# Substitutions in a nanobody designed against 4-carboxymuconolactone decarboxylase

The target is 4-carboxymuconolactone decarboxylase from Actinomycetota.

Target sequence: MGKFDDLPETRRRGLEKMEQVYGFDMTDGSGDFFRYTADHLFAEIWERPGLTDRDRRLLLIGMLAGQGAADVLGIQVPAAHAAGELDDEALREIVVFLSHYAGWPQGARLNSIVEETIAKARRHRGDAG

Starting nanobody (VHH), numbered sequentially along the chain: EVQLVESGGGVVQPGRSLRLSCAASGFSILPYKMHWVRQAPGKGLEWIGYIIIFDLTKYNPSLKSLVTISRDDSTNTLYLQMNSLRAEDTAIYYCAKTDLMNRHPREPKYFDYWGKGTLVTVSS

Backbone model:
């Protein structure tokens, strides 16, 4: 039994997709902002054909690096890595590439997030062994 | 330097309400699970709940009717609202953080960092 089985189907699909994309357990939320996030953005927009989850992740990382949103990058980068969308090499290539477009101060912040993500993942693989 | 500083504790009469604050510095609370825990005299730690992005919360089932966790991302501050306080709510209250992906969010050994705590005493 899924933990969202007592919710309307659209909300359940949205929350399940949010868990897939963010890589952590979700709970149901309230209010109009959350409704459009779960019921529309994740239940519909993330499910449109033509782009993969990985494609959308790359777009978000580029946008966030350009905006200097390091705290939100701290959510998206580990989530992409844990989902298998972007491995260690891909993440390091993204740092190099975006440093040249978003600038080196933003590139340095992204690099810190990427290297911490890789280091934490290596420790968890060793611990899980 | 990562810091969590709790405040708002003190002596309060039974039946009253109290709001605790936890000011975070050196990191943004946004990408973390932010927790409240408490320790009554002579007892072990009791997990109260956490809050994550989108203001989503999860509570200890035994406490969820008595407490509300909230946050203000613009001030980087976590709050605990406690209602209908009882003598058994006397404790040191701590805030703590863990990674969003932590699968054992209620276990203190997985908390990355703790505040120093604030004492709440519920007595006549």
């Amino acid at each position: 039994m899924g933990k969202f089985d007592d919710l309307p189907e659209t909300r359940r699909r949205g929350l399940e997709k949010m868990e897939q994309v963010y890589g952590f357990d979700m709970t149901d939320g309230s209010g109009d902002f959350f409704r459009y996030t779960a019921d529309h953005l994740f239940a519909e927009i993330w499910e449109r054909p033509g782009l993969t989850d990985r494609d959308r992740r790359l777009l978000l990382i580029g946008m966030l690096a350009g905006q200097g949103a390091a705290d939100v990058l701290g959510i998206q980068v580990p989530a992409a890595h844990a989902a298998g969308e972007l491995d260690d090499e891909a993440l390091r290539e993204i740092v190099v590439f975006l440093s040249h477009y978003a600038g080196w101060p933003q590139g340095a912040r992204l690099n810190s997030i990427v290297e911490e993500t890789i280091a934490k993942a290596r420790r968890h693989r060793g611990d899980a062994g | 330097e990562v810091q969590l500083v709790e405040s708002g504790g003190g002596v309060v009469q039974p039946g009253r309400s109290l709001r605790l604050s936890c000011a975070a510095s050196g990191f943004s609370i946004l990408p973390y699970k932010m927790h409240w825990v408490r320790q009554a005299p002579g007892k072990g730690l009791e997990w109260i709940g956490y809050i994550i992005i989108f203001d989503l919360t999860k509570y200890n089932p035994s406490l969820k009717s008595l407490v509300t966790i909230s946050r203000d991302d613009s001030t980087n501050t976590l709050y605990l609202q406690m209602n209908s306080l009882r003598a058994e709510d006397t404790a040191i209250y701590y805030c703590a953080k863990t990674d969003l992906m932590n699968r054992h969010p209620r276990e203190p050994k997985y908390f990355d960092y703790w505040g120093k705590g604030t004492l709440v005493t519920v007595s006549s």

All structures and effects here are computed rather than measured, and each outcome comes from comparing predicted interfaces.

## L30→D

L30→D, in CDR1, causes a large predicted loss of affinity against the starting design, which remains the baseline. The leucine rests against target D71, whereas the mutant cannot be placed reliably on the target. Aspartate both removes a nonpolar surface and brings a negative charge toward an acidic residue, so repulsion is a likely contributor.

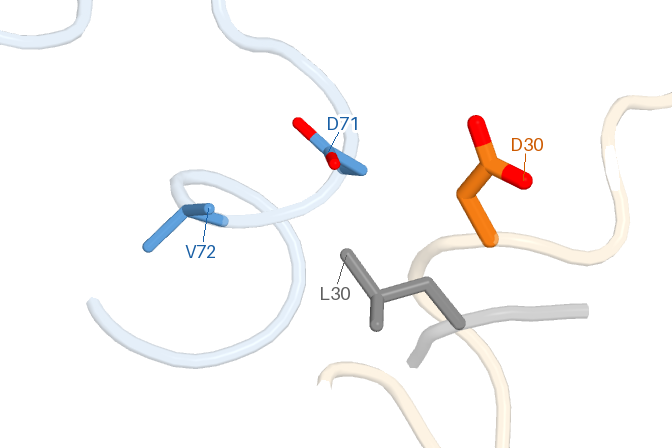
L30→D beside target D71 and V72, with the old side chain in gray, the new one in orange and target residues in blue. These views use one predicted model apiece and draw its polar contacts as dashes; only those that persist from model to model count as bonds in the text.

## P31→S

With P31→S in CDR1, predicted affinity increases. Proline lies against target I75, while serine instead forms a hydrogen bond to the backbone of target D71. Its small hydroxyl group can approach the main chain of this helix closely, which plausibly outweighs the lost nonpolar contact. The mutant becomes the baseline.

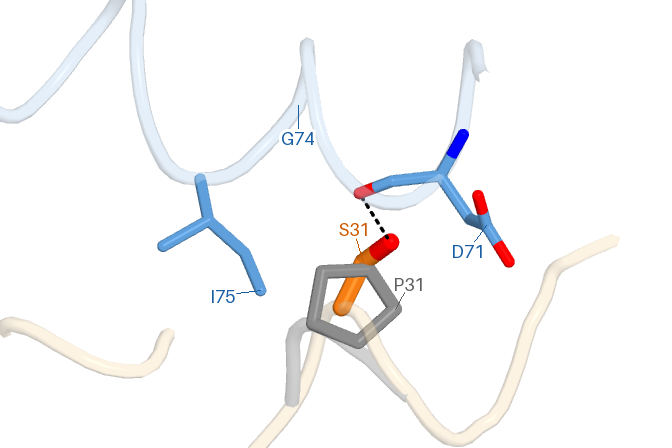
P31→S with target D71, G74 and I75.

## L30→R

The L30→R mutant is predicted to bind more weakly and is not kept. Arginine replaces the leucine's contact with a salt bridge to target D71. The loss is milder than with aspartate, as the charges would suggest, but the ion pair may not repay the cost of desolvating and ordering a long side chain.

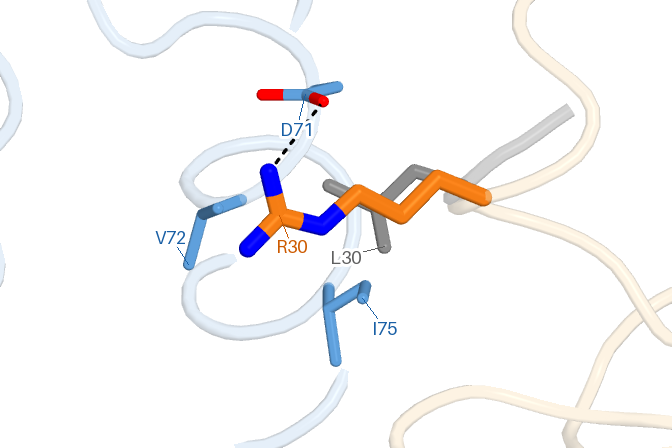
L30→R near target D71, V72 and I75.

## I53→L + D99→K + M101→Y

I53→L + D99→K + M101→Y gives a large predicted loss, and the baseline stands. Before the change, I53 in CDR2 touches target Y22, F24 and I75. In CDR3, D99 forms a salt bridge with target K120, and M101 meets target G23, P78, A79 and A82. The mutant has no dependable binding arrangement. Charge reversal opposite K120 is a plausible cause, but it cannot be separated from the other substitutions.

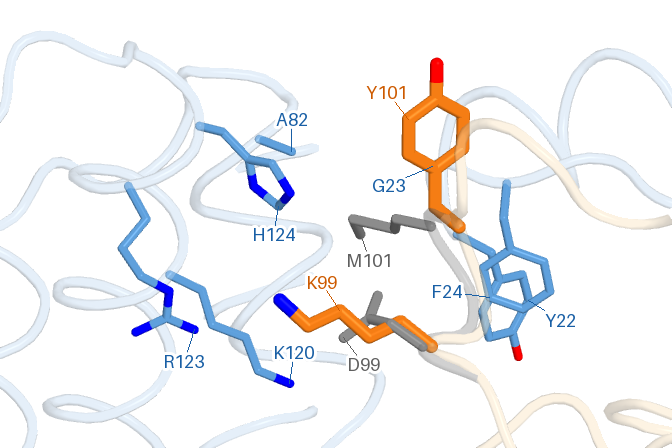
M101→Y and D99→K laid onto the baseline pose, with target Y22, F24, A82 and K120.

## M101→W

M101→W is predicted to bind more tightly and becomes the baseline. Tryptophan retains the methionine's contacts with target G23, P78 and A79, gives up A82, and adds F24 and I75. It also makes a hydrogen bond to the backbone of target Y22. The broad indole ring seems well suited to spanning the target's loop and helix while supplying a donor that methionine lacks.

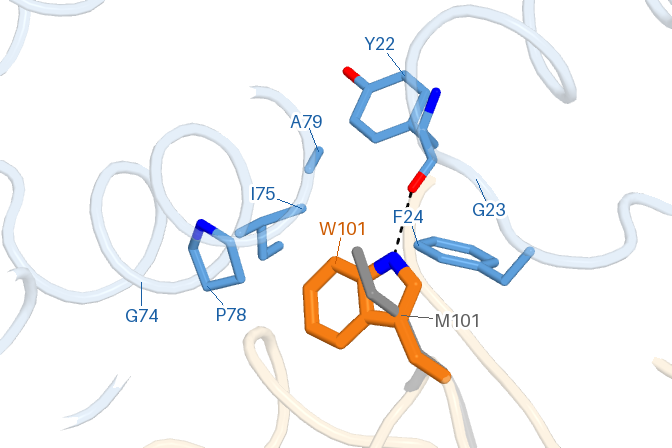
M101→W among target Y22, G23, F24, I75, P78 and A79.

## W101→A

Predicted affinity decreases with W101→A, so tryptophan stays. Alanine only grazes target G23 and F24, losing the hydrogen bond to Y22 and the helix contacts at I75, P78 and A79. A methyl group is apparently too short to bridge these surfaces.

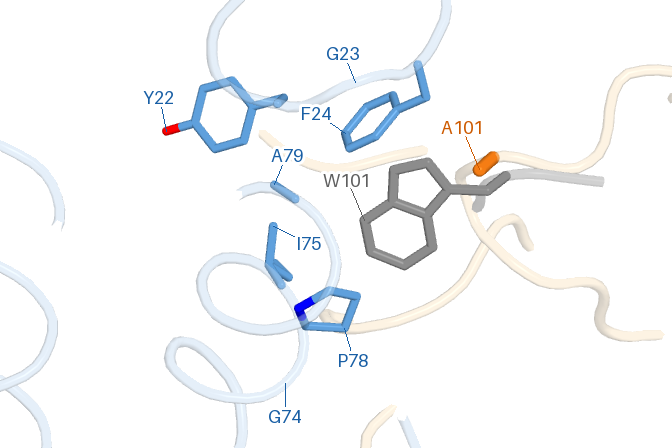
W101→A among target Y22, G23, F24, I75, P78 and A79.

## R103→Y

R103→Y, in CDR3, produces a large predicted loss and is not carried forward. Neither arginine nor tyrosine makes a persistent contact with the target, so the contacts do not explain the result. An indirect effect on the shape of CDR3 is possible.

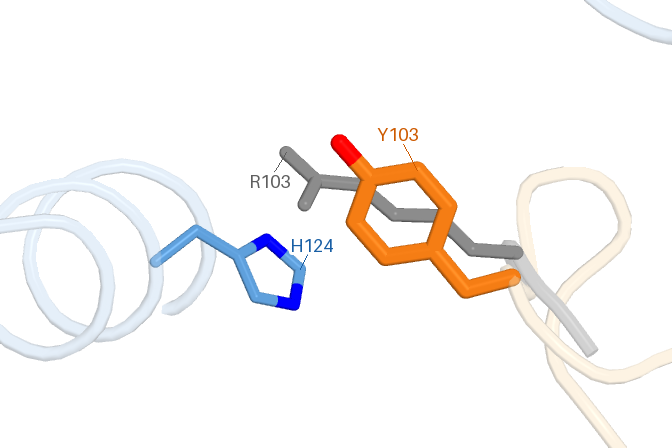
R103→Y with target H124.

## L30→Y + I53→M + L100→I

The L30→Y + I53→M + L100→I mutant is predicted to bind much more weakly, leaving the baseline unchanged. Y30 still meets target D71, M53 adds target Y22 to F24 and I75, and I100 in CDR3 stays against target F24 and I75. Elsewhere, binder S28 gains a hydrogen bond to target D71, and binder L56 loses target M26. These modest changes do not readily explain so large a loss, and no single substitution can be blamed.

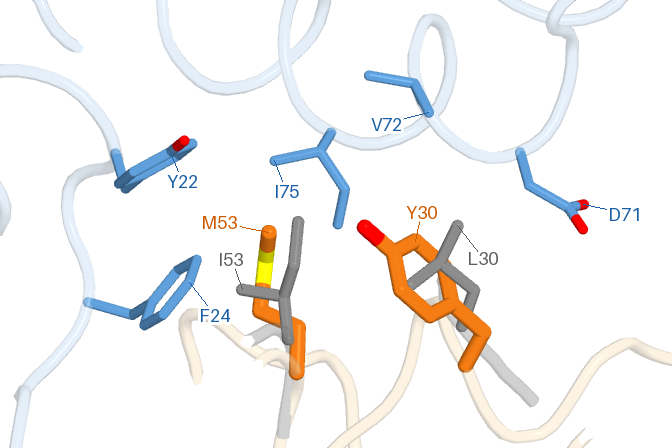
I53→M and L30→Y with target Y22, F24, D71, V72 and I75.

## L100→W

L100→W sharply decreases predicted affinity, and leucine is retained. Leucine sits against target F24 and I75, but tryptophan lies over target P78, A79 and A82, and the nanobody shifts. Binder W101 loses its hydrogen bond to target Y22 and its contact with G23, binder L56 leaves target T27, and binder K97 approaches the like-charged target K120. New contacts from binder I52 to target M26 and binder F54 to target F33 do not compensate. The leucine's site is probably too small for an indole.

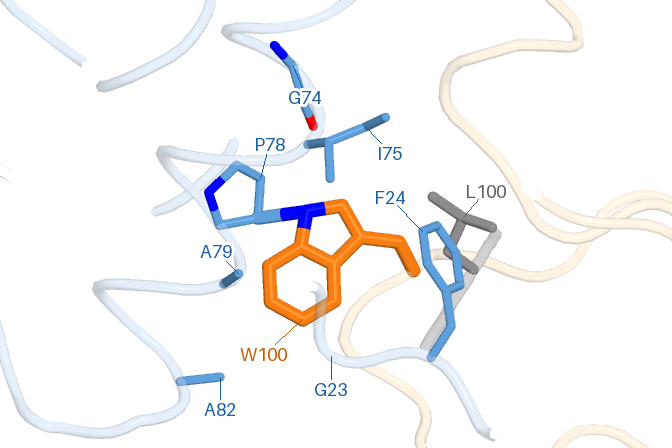
L100→W with target F24, I75, P78, A79 and A82.

## L30→R + I53→P + D99→I

A large predicted loss follows L30→R + I53→P + D99→I, which is not kept. In the baseline, L30 touches target D71, I53 touches target F24 and I75, and D99 pairs with target K120. No reliable complex is predicted for the mutant. L30→R is already unfavorable alone, proline may distort CDR2, and isoleucine cannot form the salt bridge, so all three could contribute.

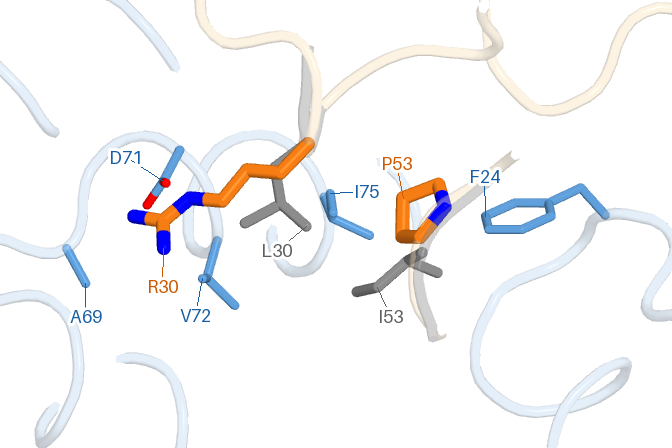
I53→P and L30→R laid onto the baseline pose, with target F24, D71, V72 and I75.

## S31→Y

S31→Y is predicted to bind much more weakly, so serine remains. Tyrosine spreads over target D71, V72 and I75 but lacks the serine's hydrogen bond to the backbone. Binder F54 gains target F33, while binder L30, I53 and L56 lose target D71, I75 and M26, respectively. The bulky ring appears to make its contacts at the expense of others across the interface.

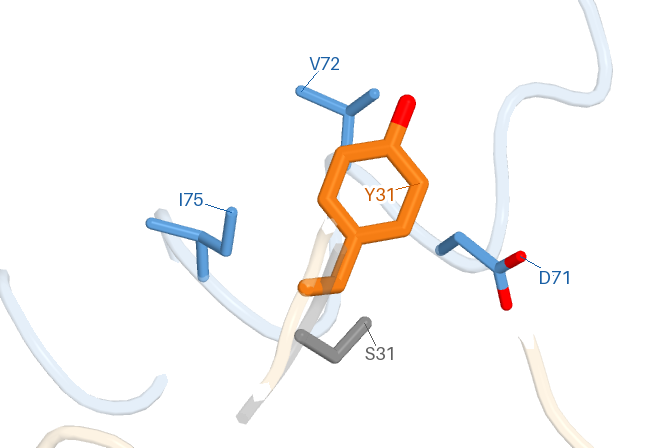
S31→Y beside target D71, V72 and I75.

## L30→F + K33→R + R103→K

L30→F + K33→R + R103→K yields a predicted gain, and all three substitutions enter the baseline. Phenylalanine extends the contact at target D71 to the nonpolar V72 and I75. R33 in CDR1 brushes target F24 and D25, where lysine has no lasting contact, and position 103 has none with either residue. Broader coverage of the helix by F30 is an attractive explanation, although no mutant isolates it.

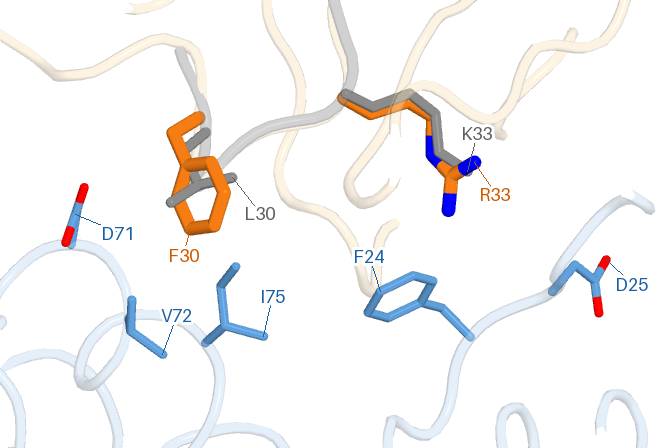
L30→F and K33→R with target F24, D25, D71, V72 and I75.

## I52→N + L56→Q + W101→Y

Predicted affinity decreases greatly with I52→N + L56→Q + W101→Y, and the baseline is retained. In its CDR2, I52 lies against target F24, and L56 against target M26, T27 and F34, while W101 links the target's loop and helix. The mutant's placement is uncertain. Polar amides probably suit the largely hydrophobic patch poorly, and tyrosine may not reproduce the indole's hydrogen bond, but their separate effects are unknown.

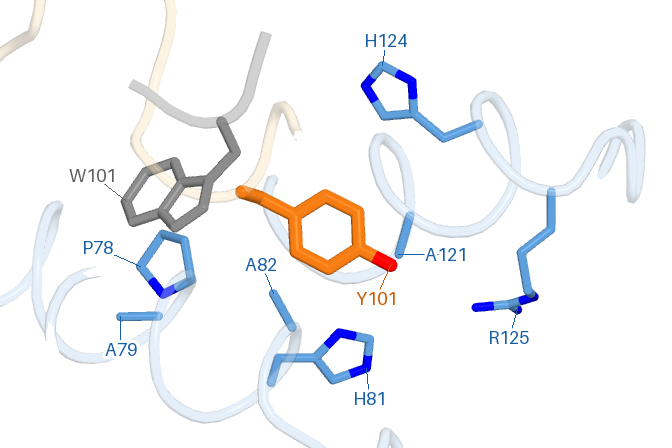
W101→Y with target P78, A79, H81, A82 and H124.

## R33→Y + I52→L + K58→N

The R33→Y + I52→L + K58→N mutant is predicted to bind more weakly and is set aside. Y33 replaces the arginine's glancing contacts with a hydrogen bond to the backbone of target D25. In CDR2, L52 and N58 keep their predecessors' contacts with target F24 and T27, respectively, and F54 gains target F33. Since contacts are largely preserved or added, they leave the loss unexplained.

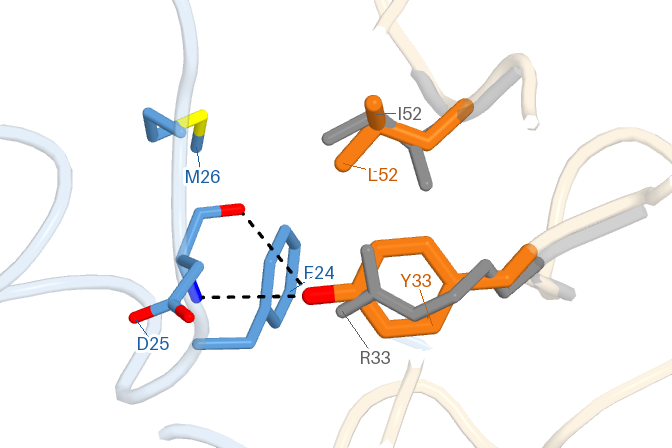
I52→L and R33→Y near target F24, D25 and M26.

## W101→V

W101→V brings a large predicted loss and is not adopted. Valine only skims target Y22, G23, F24, P78 and A79 and loses the hydrogen bond, although binder F54 gains target F33. Size alone cannot account for this, because the smaller alanine costs less against an earlier baseline. Valine's branching near the backbone may also disturb CDR3.

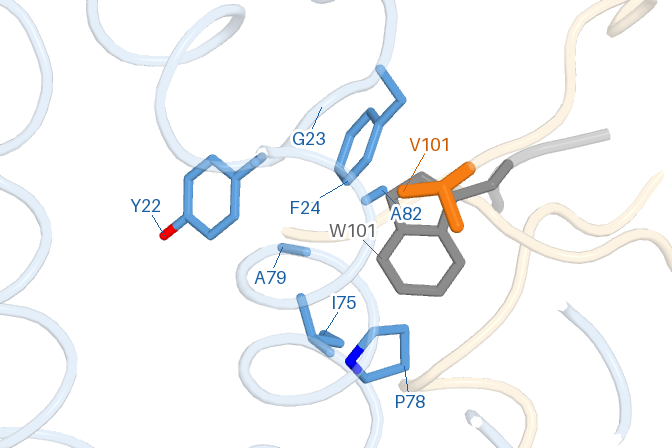
W101→V among target Y22, G23, F24, I75, P78 and A79.

## Y50→F

Y50→F, in CDR2, leaves predicted affinity essentially unchanged, and the baseline keeps tyrosine. Its faint contact with target T27 disappears with phenylalanine, which suggests that the hydroxyl group contributes little.

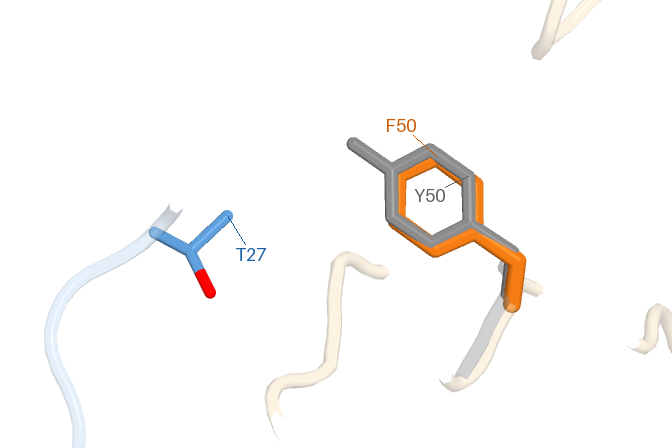
Y50→F with target T27.

## F30→G + S31→M + W101→L

F30→G + S31→M + W101→L is predicted to bind much more weakly and is not kept. Glycine gives up target D71, V72 and I75, which M31 now covers without the serine's hydrogen bond. L101 holds target G23, F24 and P78 but loses I75, A79 and the bond to Y22, while binder F54 gains target F33. Losing aromatic surface and hydrogen bonds together is a likely cause, though the individual shares are unresolved.

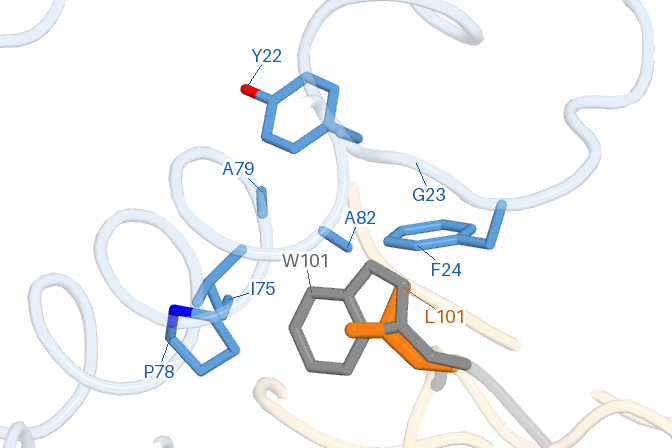
W101→L among target Y22, G23, F24, I75, P78 and A79.

## W101→M

With W101→M, predicted affinity decreases, so the baseline retains tryptophan. Methionine regains target A82, and binder F54 picks up target F33, but position 101 loses target F24, I75 and the hydrogen bond to Y22. This mirrors M101→W and indicates that the preference survives the changes at binder positions 30, 33 and 103.

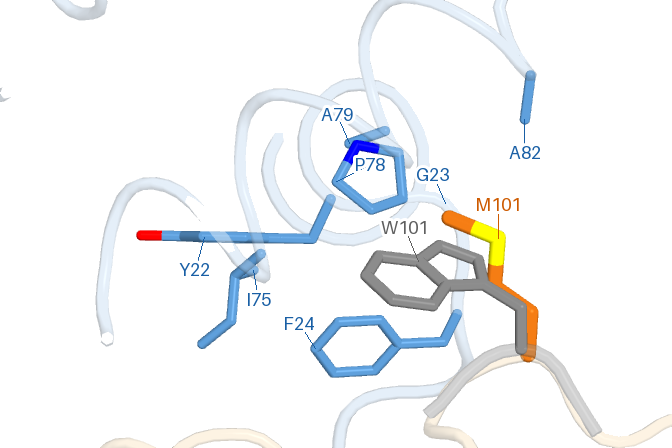
W101→M among target Y22, F24, I75, P78, A79 and A82.

## P31→S + M101→W + L30→F + K33→R + R103→K

The best design in the series carries these five substitutions and is predicted to bind much more tightly than the start, with a confidently modelled interface.

Final sequence: EVQLVESGGGVVQPGRSLRLSCAASGFSIFSYRMHWVRQAPGKGLEWIGYIIIFDLTKYNPSLKSLVTISRDDSTNTLYLQMNSLRAEDTAIYYCAKTDLWNKHPREPKYFDYWGKGTLVTVSS

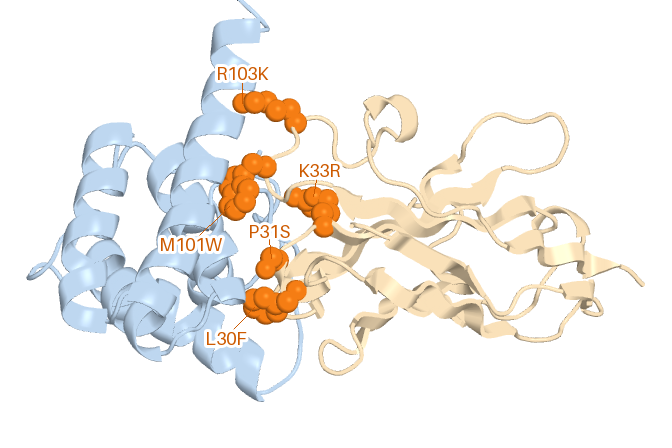
The whole final complex, with the target in pale blue, the binder in pale orange and side chains that differ from the start as orange spheres.

The predictions favor a largely hydrophobic binder surface covering the target's loop around F24 and its helix from D71 to A79, supported by hydrogen bonds to the target backbone. The clearest preferences are tryptophan at binder position 101, bonded to target Y22, a small serine at 31, bonded to target D71, and a medium-sized leucine at 100, against target F24 and I75. Binder position 30 does best with a nonpolar residue, leucine or phenylalanine, despite the nearby acid.

In CDR2, the hydrophobic I52, I53, F54 and L56 cover target M18, Y22, F24, M26, F34 and T37. Binder T57 makes a backbone hydrogen bond to target T27, which binder K58 also touches, and the acidic binder D99 pairs with target K120. None of these positions is varied alone, so the case for keeping them rests on modelled contacts and combined mutants.

The predictions disfavor charge at binder position 30, bulky rings at 31 or 100, smaller side chains at 101, and tyrosine at 103 despite its lack of steady contact. Less directly, they argue against polar residues at 52 and 56, proline at 53 and removal of the acid at 99. An added salt bridge or hydrogen bond does not by itself ensure a predicted gain.